The target is a flavoprotein oxidoreductase from Pseudomonadota.

Target sequence: MVSSSAKLHDPEEGSAANFPDIDNLKIAFGQLPSGVVIVTSQGCGGEMVGATVSSFASLSFTPPLVMLGLAQSSTTLSAILDHGHFAVHVVAEPQQDIAMRFASSRADKFSDIDFKLSPSGVPILSEFDTCFHCALERAQSAGDHQLLIGRIVDVSTVERDTTPVAWFNRRFHICEPRALV

Starting binder sequence: MGIYMQTFVDLYPYFSDEIFEDVFEFIAEKHGEEYKNVANEGLSREELVEIVVEKLSDDEMKEFFDRYLSIEI

Predicted complex (target, then binder):
């Protein structure tokens, strides 16, 4: 008998005691610059929801897919799972205050925000140069988050230079090309 | 300054007045009800931030972000 009941202890893969220190993980995640987006949808009672997200990425062209993570506790997540549609707004200078508004847990995020409703009832925030209009393709539990796969059903954008905001070292940066000579 | 307080200091210029109300409600919870309405007493943002840095530990600031203010990953 290789083990006894007193000695048979294999740390479980999902145990928090075996994870790296969470503060060190946050520092490490902060070393990867990411975009900043605002995700919006409609709740089952018709309420407007939204959250600021730094996990948004392109995934596929055929079909046109995006991906993002939302915390299991997110009211925006719950609304997307029920409604099946959401919009993603790319944050650019000087929209960092709007990004912080949608990072808050306040119920009044949409007060004093200019928006229109999409045909599916999703809030489309005004003054954003790039917006992805998505149908929920798939949602999958991934630890303390859900991984959402969205199918892009429409997109609006501009062909001019913009000044997108980056999330880097847990603060906002603006993206500008380095001046050459 | 710890990681969470530094994050607060870097982000506060983008906060709404309502986020500052939430911060001082949180300080009141941790350190006494006299802080509950401080965000509405006419202090400058810099003066408010000085109180936050003085009164909240980095662990308390982490708890504030966990409850009130996050950018989803």
């Amino acid at each position: 008998m290789v083990s006894s009941s007193a000695k048979l202890h294999d740390p479980e893969e999902g145990s928090a005691a075996n994870f790296p220190d969470i503060d060190n993980l946050k520092i490490a995640f902060g070393q990867l610059p990411s975009g900043v987006v605002i995700v919006t949808s409609q709740g089952c009672g018709g309420e407007m929801v939204g959250a600021t997200v730094s996990s948004f990425a392109s995934l596929s062209f055929t079909p046109p897919l995006v991906m993002l993570g939302l915390a299991q506790s997110s009211t925006t997540l719950s609304a997307i799972l029920d409604h099946g549609h959401f919009a993603v707004h790319v944050v650019a200078e000087p929209q960092q205050d709007i990004a912080m508004r949608f990072a808050s847990s306040r119920a009044d995020k949409f007060s004093d925000i200019d928006f229109k409703l999409s045909p599916s009832g999703v809030p489309i925030l005004s003054e954003f140069d790039t917006c992805f209009h998505c149908a929920l393709e798939r949602a999958q539990s991934a630890g303390d988050h859900q991984l959402l796969i969205g199918r892009i059903v429409d997109v609006s954008t501009v062909e001019r230079d913009t000044t997108p905001v980056a999330w880097f070292n847990r603060r906002f940066h603006i993206c500008e090309p380095r001046a050459l000579v | 300054m710890g990681i969470y307080m530094q994050t607060f200091v870097d982000l506060y210029p983008y906060f709404s007045d309502e986020i500052f109300e939430d911060v001082f409600e949180f300080i009141a919870e941790k350190h006494g009800e006299e802080y509950k309405n401080v965000a509405n007493e006419g202090l400058s943002r810099e003066e408010l931030v000085e109180i936050v840095v003085e009164k909240l530990s980095d662990d308390e600031m982490k708890e504030f972000f966990d409850r009130y203010l996050s950018i989803e990953i």

Every structure and outcome here is a computed prediction, with no experiment to confirm it.

## Step 1: Glu18 and Arg67

Does the binder do better or worse with glutamine in place of Glu18 and glycine in place of Arg67?

Far worse, by prediction, so the starting design remains the current lead. Glu18 lies against the target's Arg106 and hydrogen-bonds to it through the backbone, while Arg67 only grazes target Ser105. The variant cannot be placed reliably on the target. Losing a negative charge near arginine may hurt, as may putting flexible glycine in a helix.

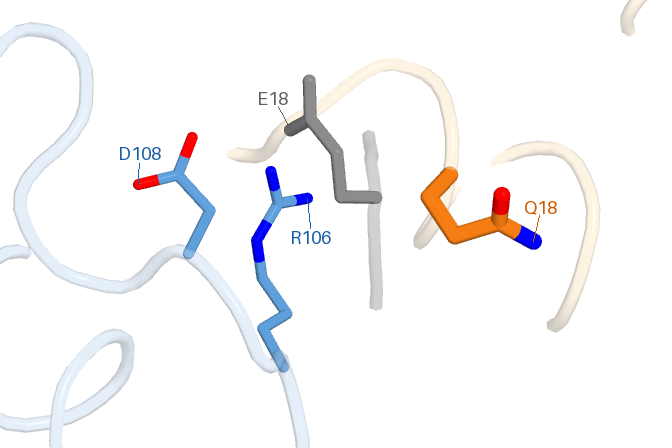
Glutamine (orange) in place of Glu18 (gray), with target Arg106 and Asp108 (blue). Throughout, dashed lines are the polar contacts of just the one model drawn; only those that persist from model to model count as bonds in the text.

## Step 2: Glu18 and Arg67 again

Would binding stay the same with tyrosine in place of Glu18 and lysine in place of Arg67?

No, predicted binding falls sharply, again without a dependable pose. Lysine preserves the charge at 67 and suits a helix, so suspicion shifts toward the lost acid beside target Arg106, although neither mutation is tested alone.

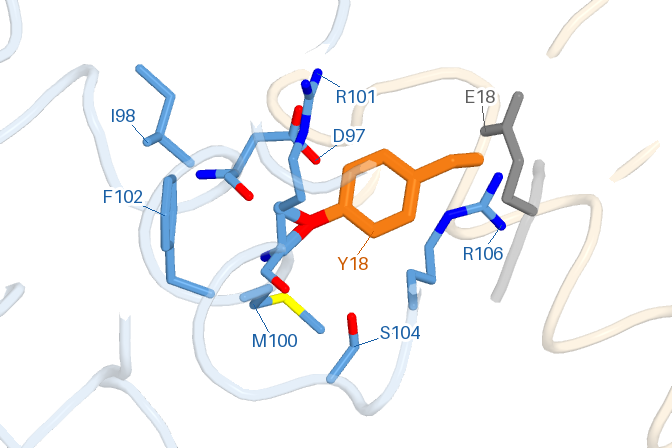
Tyrosine in place of Glu18, with target residues including Met100, Arg101, Ser104 and Arg106.

## Step 3: Tyr4 and Tyr14

Is it neutral to put phenylalanine in place of Tyr4 and tryptophan in place of Tyr14?

No, it is predicted to be detrimental. Tyr4 touches and hydrogen-bonds to target Asp23 and Lys26, whereas phenylalanine, lacking the hydroxyl, only rests against Lys26. Tryptophan keeps Tyr14's contacts with target Gln96, Met100 and Phe172. Either the missing hydrogen bonds or the bulkier ring could be responsible.

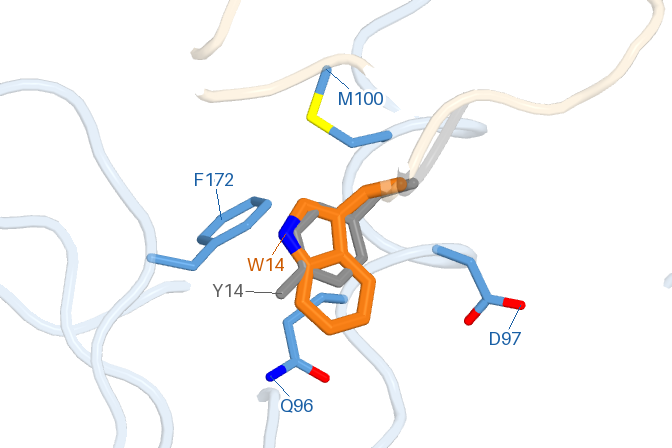
Tryptophan in place of Tyr14, with target Gln96, Asp97, Met100 and Phe172.

## Step 4: Phe15, Ile19 and Asp22

Is binding stronger or weaker with methionine in place of Phe15, alanine in place of Ile19 and glutamate in place of Asp22?

Much weaker, as modelled. In the current lead, these residues respectively touch target Met100, touch Ser104 and form a salt bridge with Arg106. The variant's placement is uncertain, but removing a ring and shrinking a branched side chain plausibly loosens the packing.

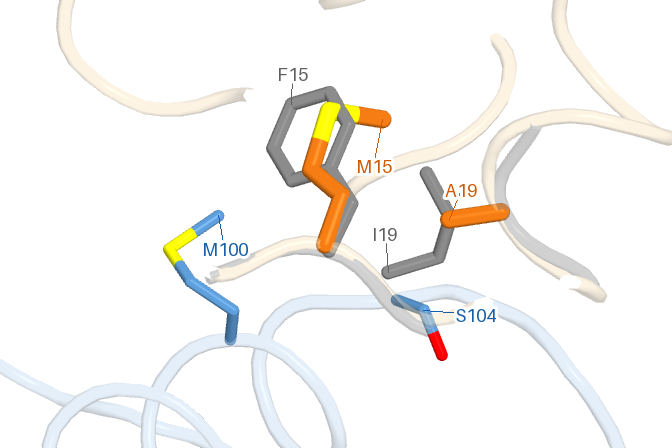
Methionine in place of Phe15 and alanine in place of Ile19, overlaid on the earlier pose by target Met100 and Ser104.

## Step 5: Leu69 and Ser70

If glutamine in place of Leu69 and lysine in place of Ser70 were the only differences, would binding hold steady?

No, it is expected to drop steeply, and no clear pose emerges. Leu69 nestles against target Met100, Ala103 and Ser104. Ser70 bonds to Ala103 backbone to backbone, which lysine could also do in principle, so the polar replacement for leucine is the likelier cause.

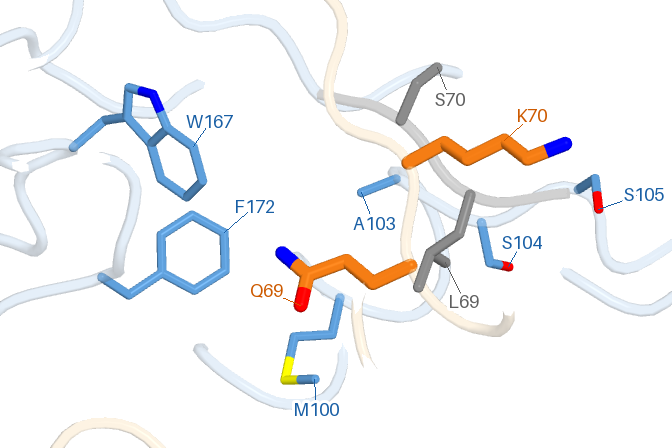
Glutamine in place of Leu69 and lysine in place of Ser70, with target residues including Met100, Ala103 and Ser104.

## Step 6: Asp10 and Leu69

Is threonine in place of Asp10, with glutamine in place of Leu69, a neutral change?

No, the computed loss is large. Threonine cannot reproduce Asp10's salt bridge to target Arg171, and the leucine beside target Met100 is gone again. The new contacts are unreliable, but a second loss with Gln69 strengthens the case for leucine there.

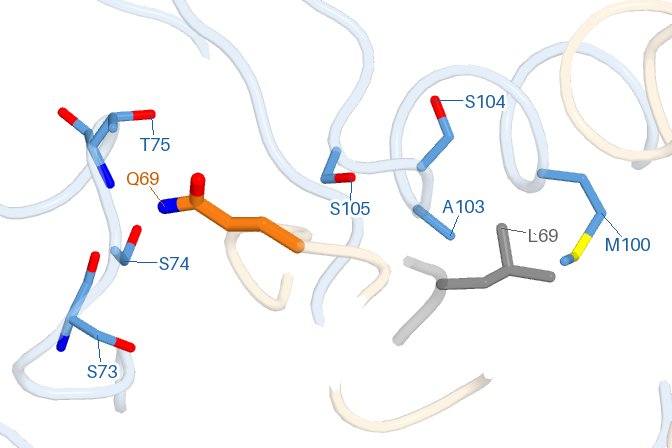
Glutamine in place of Leu69, overlaid on the earlier pose, with target residues including Met100, Ala103 and Ser104.

## Step 7: Phe15, Asp66 and Leu69

Does binding rise or fall with aspartate in place of Phe15, alanine in place of Asp66 and methionine in place of Leu69?

It falls a long way in the prediction, leaving no trustworthy pose. Phe15 and Leu69 both lean on target Met100, while Asp66 has no consistent partner. A charge beside that greasy methionine seems costly, though the other mutations may contribute.

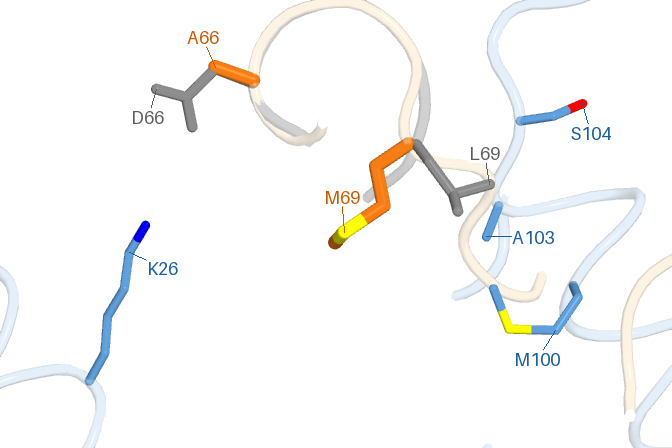
Methionine in place of Leu69 and alanine in place of Asp66, overlaid on the earlier pose, with target Lys26, Met100, Ala103 and Ser104.

## Step 8: Asp66 and Tyr68

Would glutamine in place of Asp66 and serine in place of Tyr68 leave binding unchanged?

No, modelled binding decreases greatly, and the pose becomes doubtful. Tyr68 holds target Ser105 through a backbone hydrogen bond that serine could also make, so the contacts do not explain this. Perhaps the ring helps position the binder's backbone.

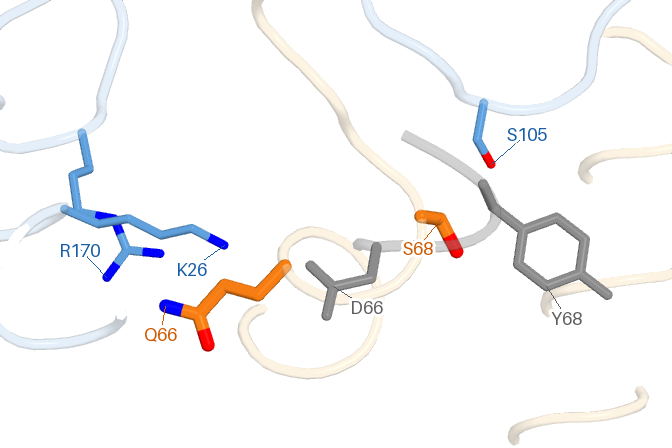
Serine in place of Tyr68 and glutamine in place of Asp66, with target Lys26, Ser105 and Arg170.

## Step 9: Tyr4, Tyr14 and Ile19

Are methionine in place of Tyr4, isoleucine in place of Tyr14 and valine in place of Ile19 neutral together?

No, they are predicted to be very harmful, with no convincing pose. The binder gives up the hydroxyl facing target Asp23 and Lys26, the ring against target Phe172, and some bulk near target Ser104. Any of these could matter.

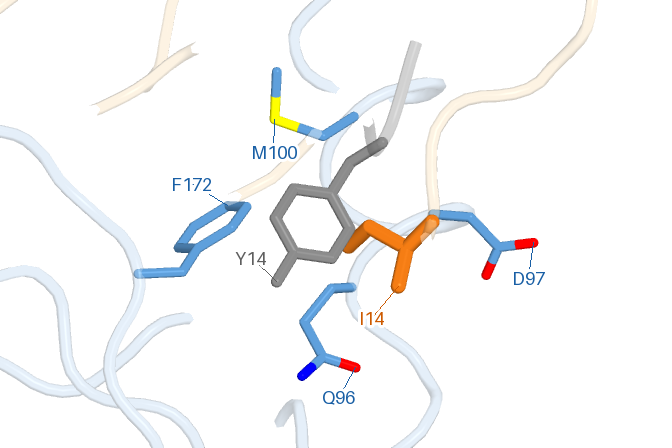
Isoleucine in place of Tyr14, with target Gln96, Asp97, Met100 and Phe172.

## Step 10: Leu11 and Ile73

Does the binder fare better or worse with asparagine in place of Leu11 and glutamine in place of Ile73?

Better: predicted binding improves, and this becomes the current lead. Leu11 sits against target Met100, Trp167 and Phe172. Asparagine keeps the first two, touches Arg171 and hydrogen-bonds to the backbone of target Arg170. Gln73 only brushes the surface, losing Ile73's backbone hydrogen bonds to target Ser55 and His145.

Elsewhere, binder Glu72 gains a salt bridge to Arg170, while binder Asp10 loses its bridge to Arg171 and Tyr14 leaves Met100. Asparagine's hydrogen bond may drive the gain, but its effect is not isolated.

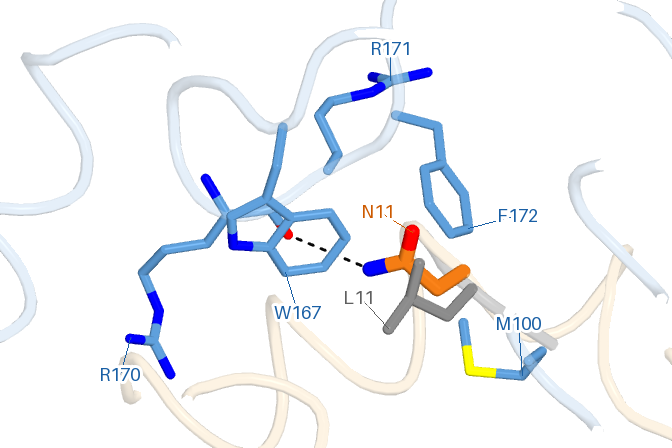
Asparagine in place of Leu11, with target Met100, Trp167, Arg170, Arg171 and Phe172.

## Step 11: Tyr14 and Leu69

Would binding match the current lead with glutamate in place of Tyr14 and glutamine in place of Leu69?

No, it is computed to be far weaker, with no settled pose. Tyr14 covers target Gln96 and Phe172, and Leu69 covers target Met100. Polar replacements probably suit this largely hydrophobic surface poorly.

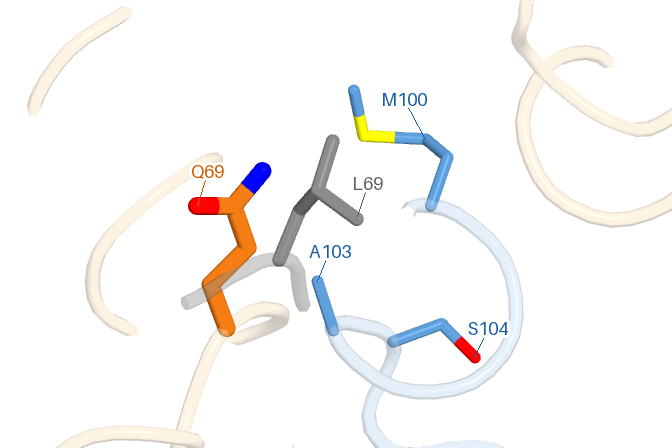
Glutamine in place of Leu69, overlaid on the earlier pose by target Met100, Ala103 and Ser104.

## Step 12: Thr7 and Ser16

Is serine in place of Thr7, with aspartate in place of Ser16, neutral for binding?

No, it is predicted to be beneficial, and both mutations join the current lead. Thr7 hydrogen-bonds to target Arg170, and serine bonds to that residue's backbone. Ser16 has no regular partner, but aspartate forms a salt bridge with target Arg106.

Binder Glu18 also pairs with Arg106 as Asp22 lets go. Binder Asp10 regains target Arg171, Asn11 bonds to target Phe172's backbone, and Glu72 loses its bridge. Better charge matching around Arg106 is a plausible explanation, though serine may share the credit.

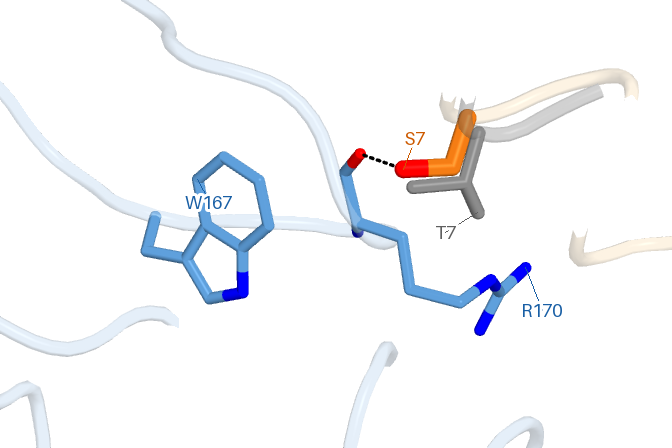
Serine in place of Thr7, with target Trp167 and Arg170.

## Step 13: Val38 and Lys62

Do isoleucine in place of Val38 and glutamate in place of Lys62 help or hurt?

Neither: predicted binding is about the same, and the current lead stays. Position 38 makes no lasting target contact either way. Lys62 skims target Ile22 and Asp23, whereas glutamate bridges to target Lys26 but sits near Asp23's like charge. Binder Tyr4 also loses its hold on Asp23, so gains and costs may cancel.

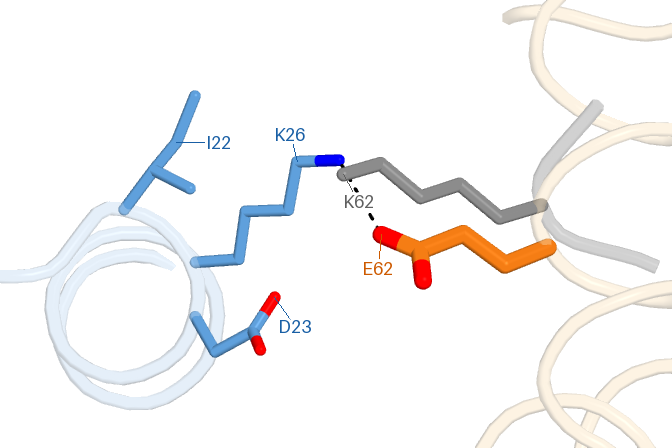
Glutamate in place of Lys62, with target Ile22, Asp23 and Lys26.

## Step 14: Tyr14 and Ile27

With phenylalanine in place of Tyr14 and valine in place of the binder's Ile27, would binding remain the same?

No, it is expected to decrease. Phenylalanine keeps target Gln96 and Phe172 and adds Met100, and binder Asp66 gains a bridge to target Lys26, but Asn11 loses its bond to Phe172. Binder position 27 stays off the interface. The missing hydroxyl or altered packing within the binder could be the cause.

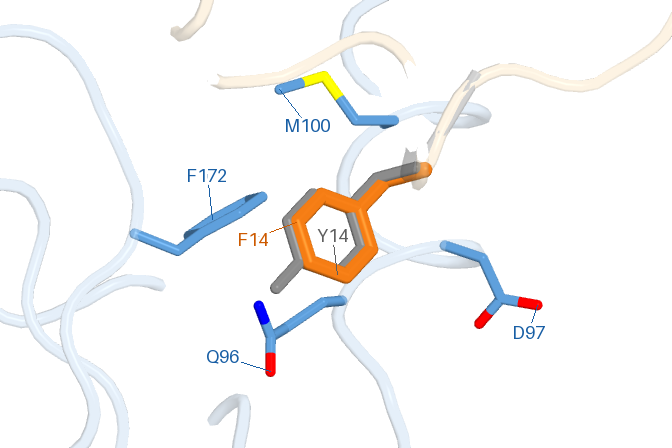
Phenylalanine in place of Tyr14, with target Gln96, Asp97, Met100 and Phe172.

## Step 15: Tyr14, Lys62 and Gln73

Is it neutral to combine leucine in place of Tyr14, tyrosine in place of Lys62 and alanine in place of Gln73?

No, modelled binding suffers badly. Leucine keeps Tyr14's partners and adds target Met100. Where the old residues only graze the target, Tyr62 rests on Lys26, and Ala73 touches Leu70 and bonds through its backbone to His145. Although binder Asp59 approaches target Asp23's like charge and some packing is lost elsewhere, the contacts hardly explain so large a drop.

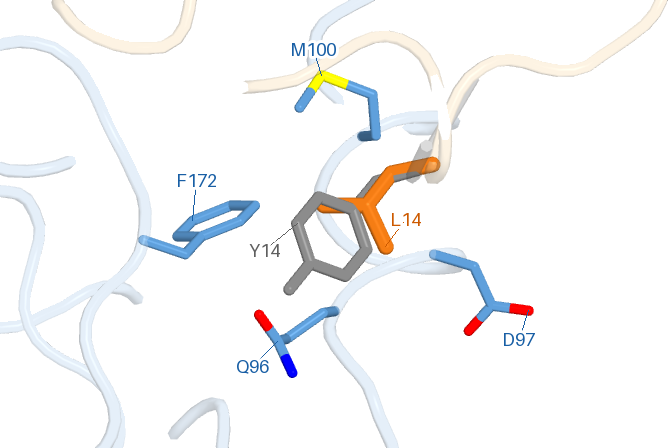
Leucine in place of Tyr14, with target Gln96, Asp97, Met100 and Phe172.

## Step 16: Asn11 and Tyr68

Is binding better or worse with arginine in place of Asn11 and leucine in place of Tyr68?

Far worse in the prediction, with no credible pose. Asn11 fits against target Met100, Trp167 and Arg171 and bonds to the nearby backbone, where a long, positive arginine may be crowded and repelled. As in step 8, the ring at 68, beside target Ser105, is also removed.

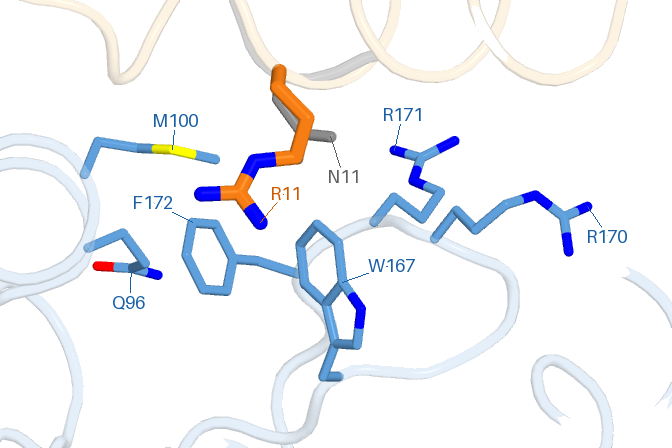
Arginine in place of Asn11, overlaid on the earlier pose, with target residues including Met100, Trp167, Arg170 and Arg171.

## Step 17: Met61, Lys62 and Phe64

Would binding be unchanged with isoleucine in place of Met61, glutamate in place of Lys62 and tryptophan in place of Phe64?

No, it is predicted to increase, and all three are kept. Glu62 again trades lysine's glancing contacts for a salt bridge to target Lys26. Binder Asp66 joins it, Asp16 adds a bridge to target Arg101, and Tyr4 leaves target Asp23 for Arg170.

Positions 61 and 64 have no stable target contact before or after. Since Glu62 brings no net gain in step 13, they may help by adjusting how their helix sits.

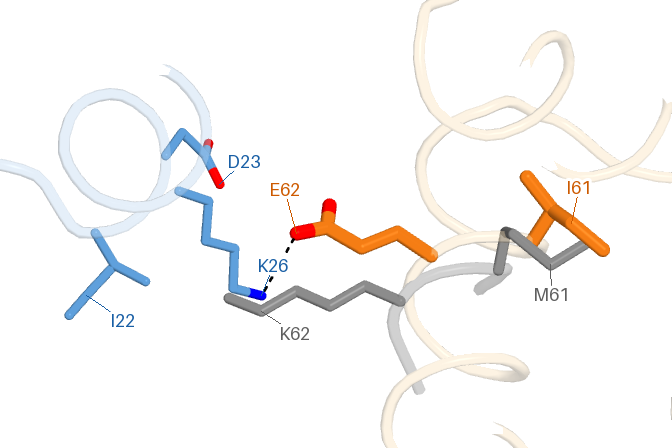
Glutamate in place of Lys62 and isoleucine in place of Met61, with target Ile22, Asp23 and Lys26.

## What the predictions favor

The best design comes from step 17 and carries Ser7, Asn11, Asp16, Ile61, Glu62, Trp64 and Gln73. Its interface is confidently modelled, and its predicted binding is far better than the starting design's.

Final binder sequence: MGIYMQSFVDNYPYFDDEIFEDVFEFIAEKHGEEYKNVANEGLSREELVEIVVEKLSDDEIEEWFDRYLSIEQ

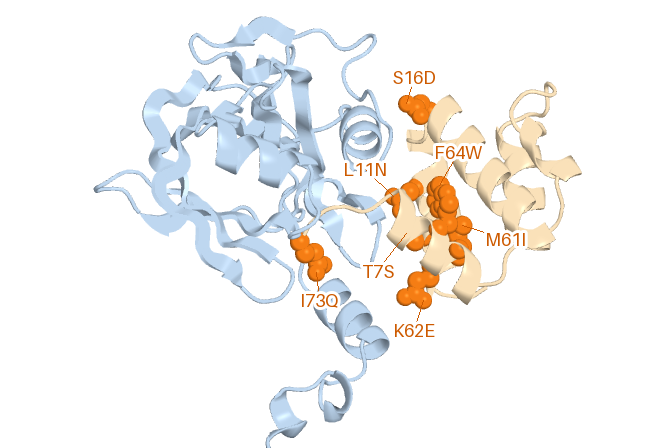
The final complex, with the target pale blue, the binder pale orange and side chains that differ from the start as orange spheres.

Because the mutations come in groups, preferences at single positions are inferences. The predictions favor hydrophobic cover over the target's Met100, Trp167 and Phe172, supplied by binder Tyr14, Phe15, Ile19, Leu69 and Ile71. Beside this patch, compact polar residues at binder positions 7 and 11 reach the backbone of target Arg170.

Around the edge, they favor binder acids facing the target's positive charges: Asp10 at Arg171, Asp16 at Arg101 and Arg106, Glu18 at Arg106, and Glu62 and Asp66 at Lys26. The binder's tail attaches by backbone hydrogen bonds, from Tyr68, Ser70 and Glu72 to target Ser105, Ala103, Thr52 and Ser54.

They argue against replacing binder Tyr14, Phe15, Glu18, Ile19, Tyr68 or Leu69, since every variant that does so loses ground. Particular changes to avoid are polar side chains at 15 or 69, loss of the acid at 18, and possibly a long positive side chain at 11.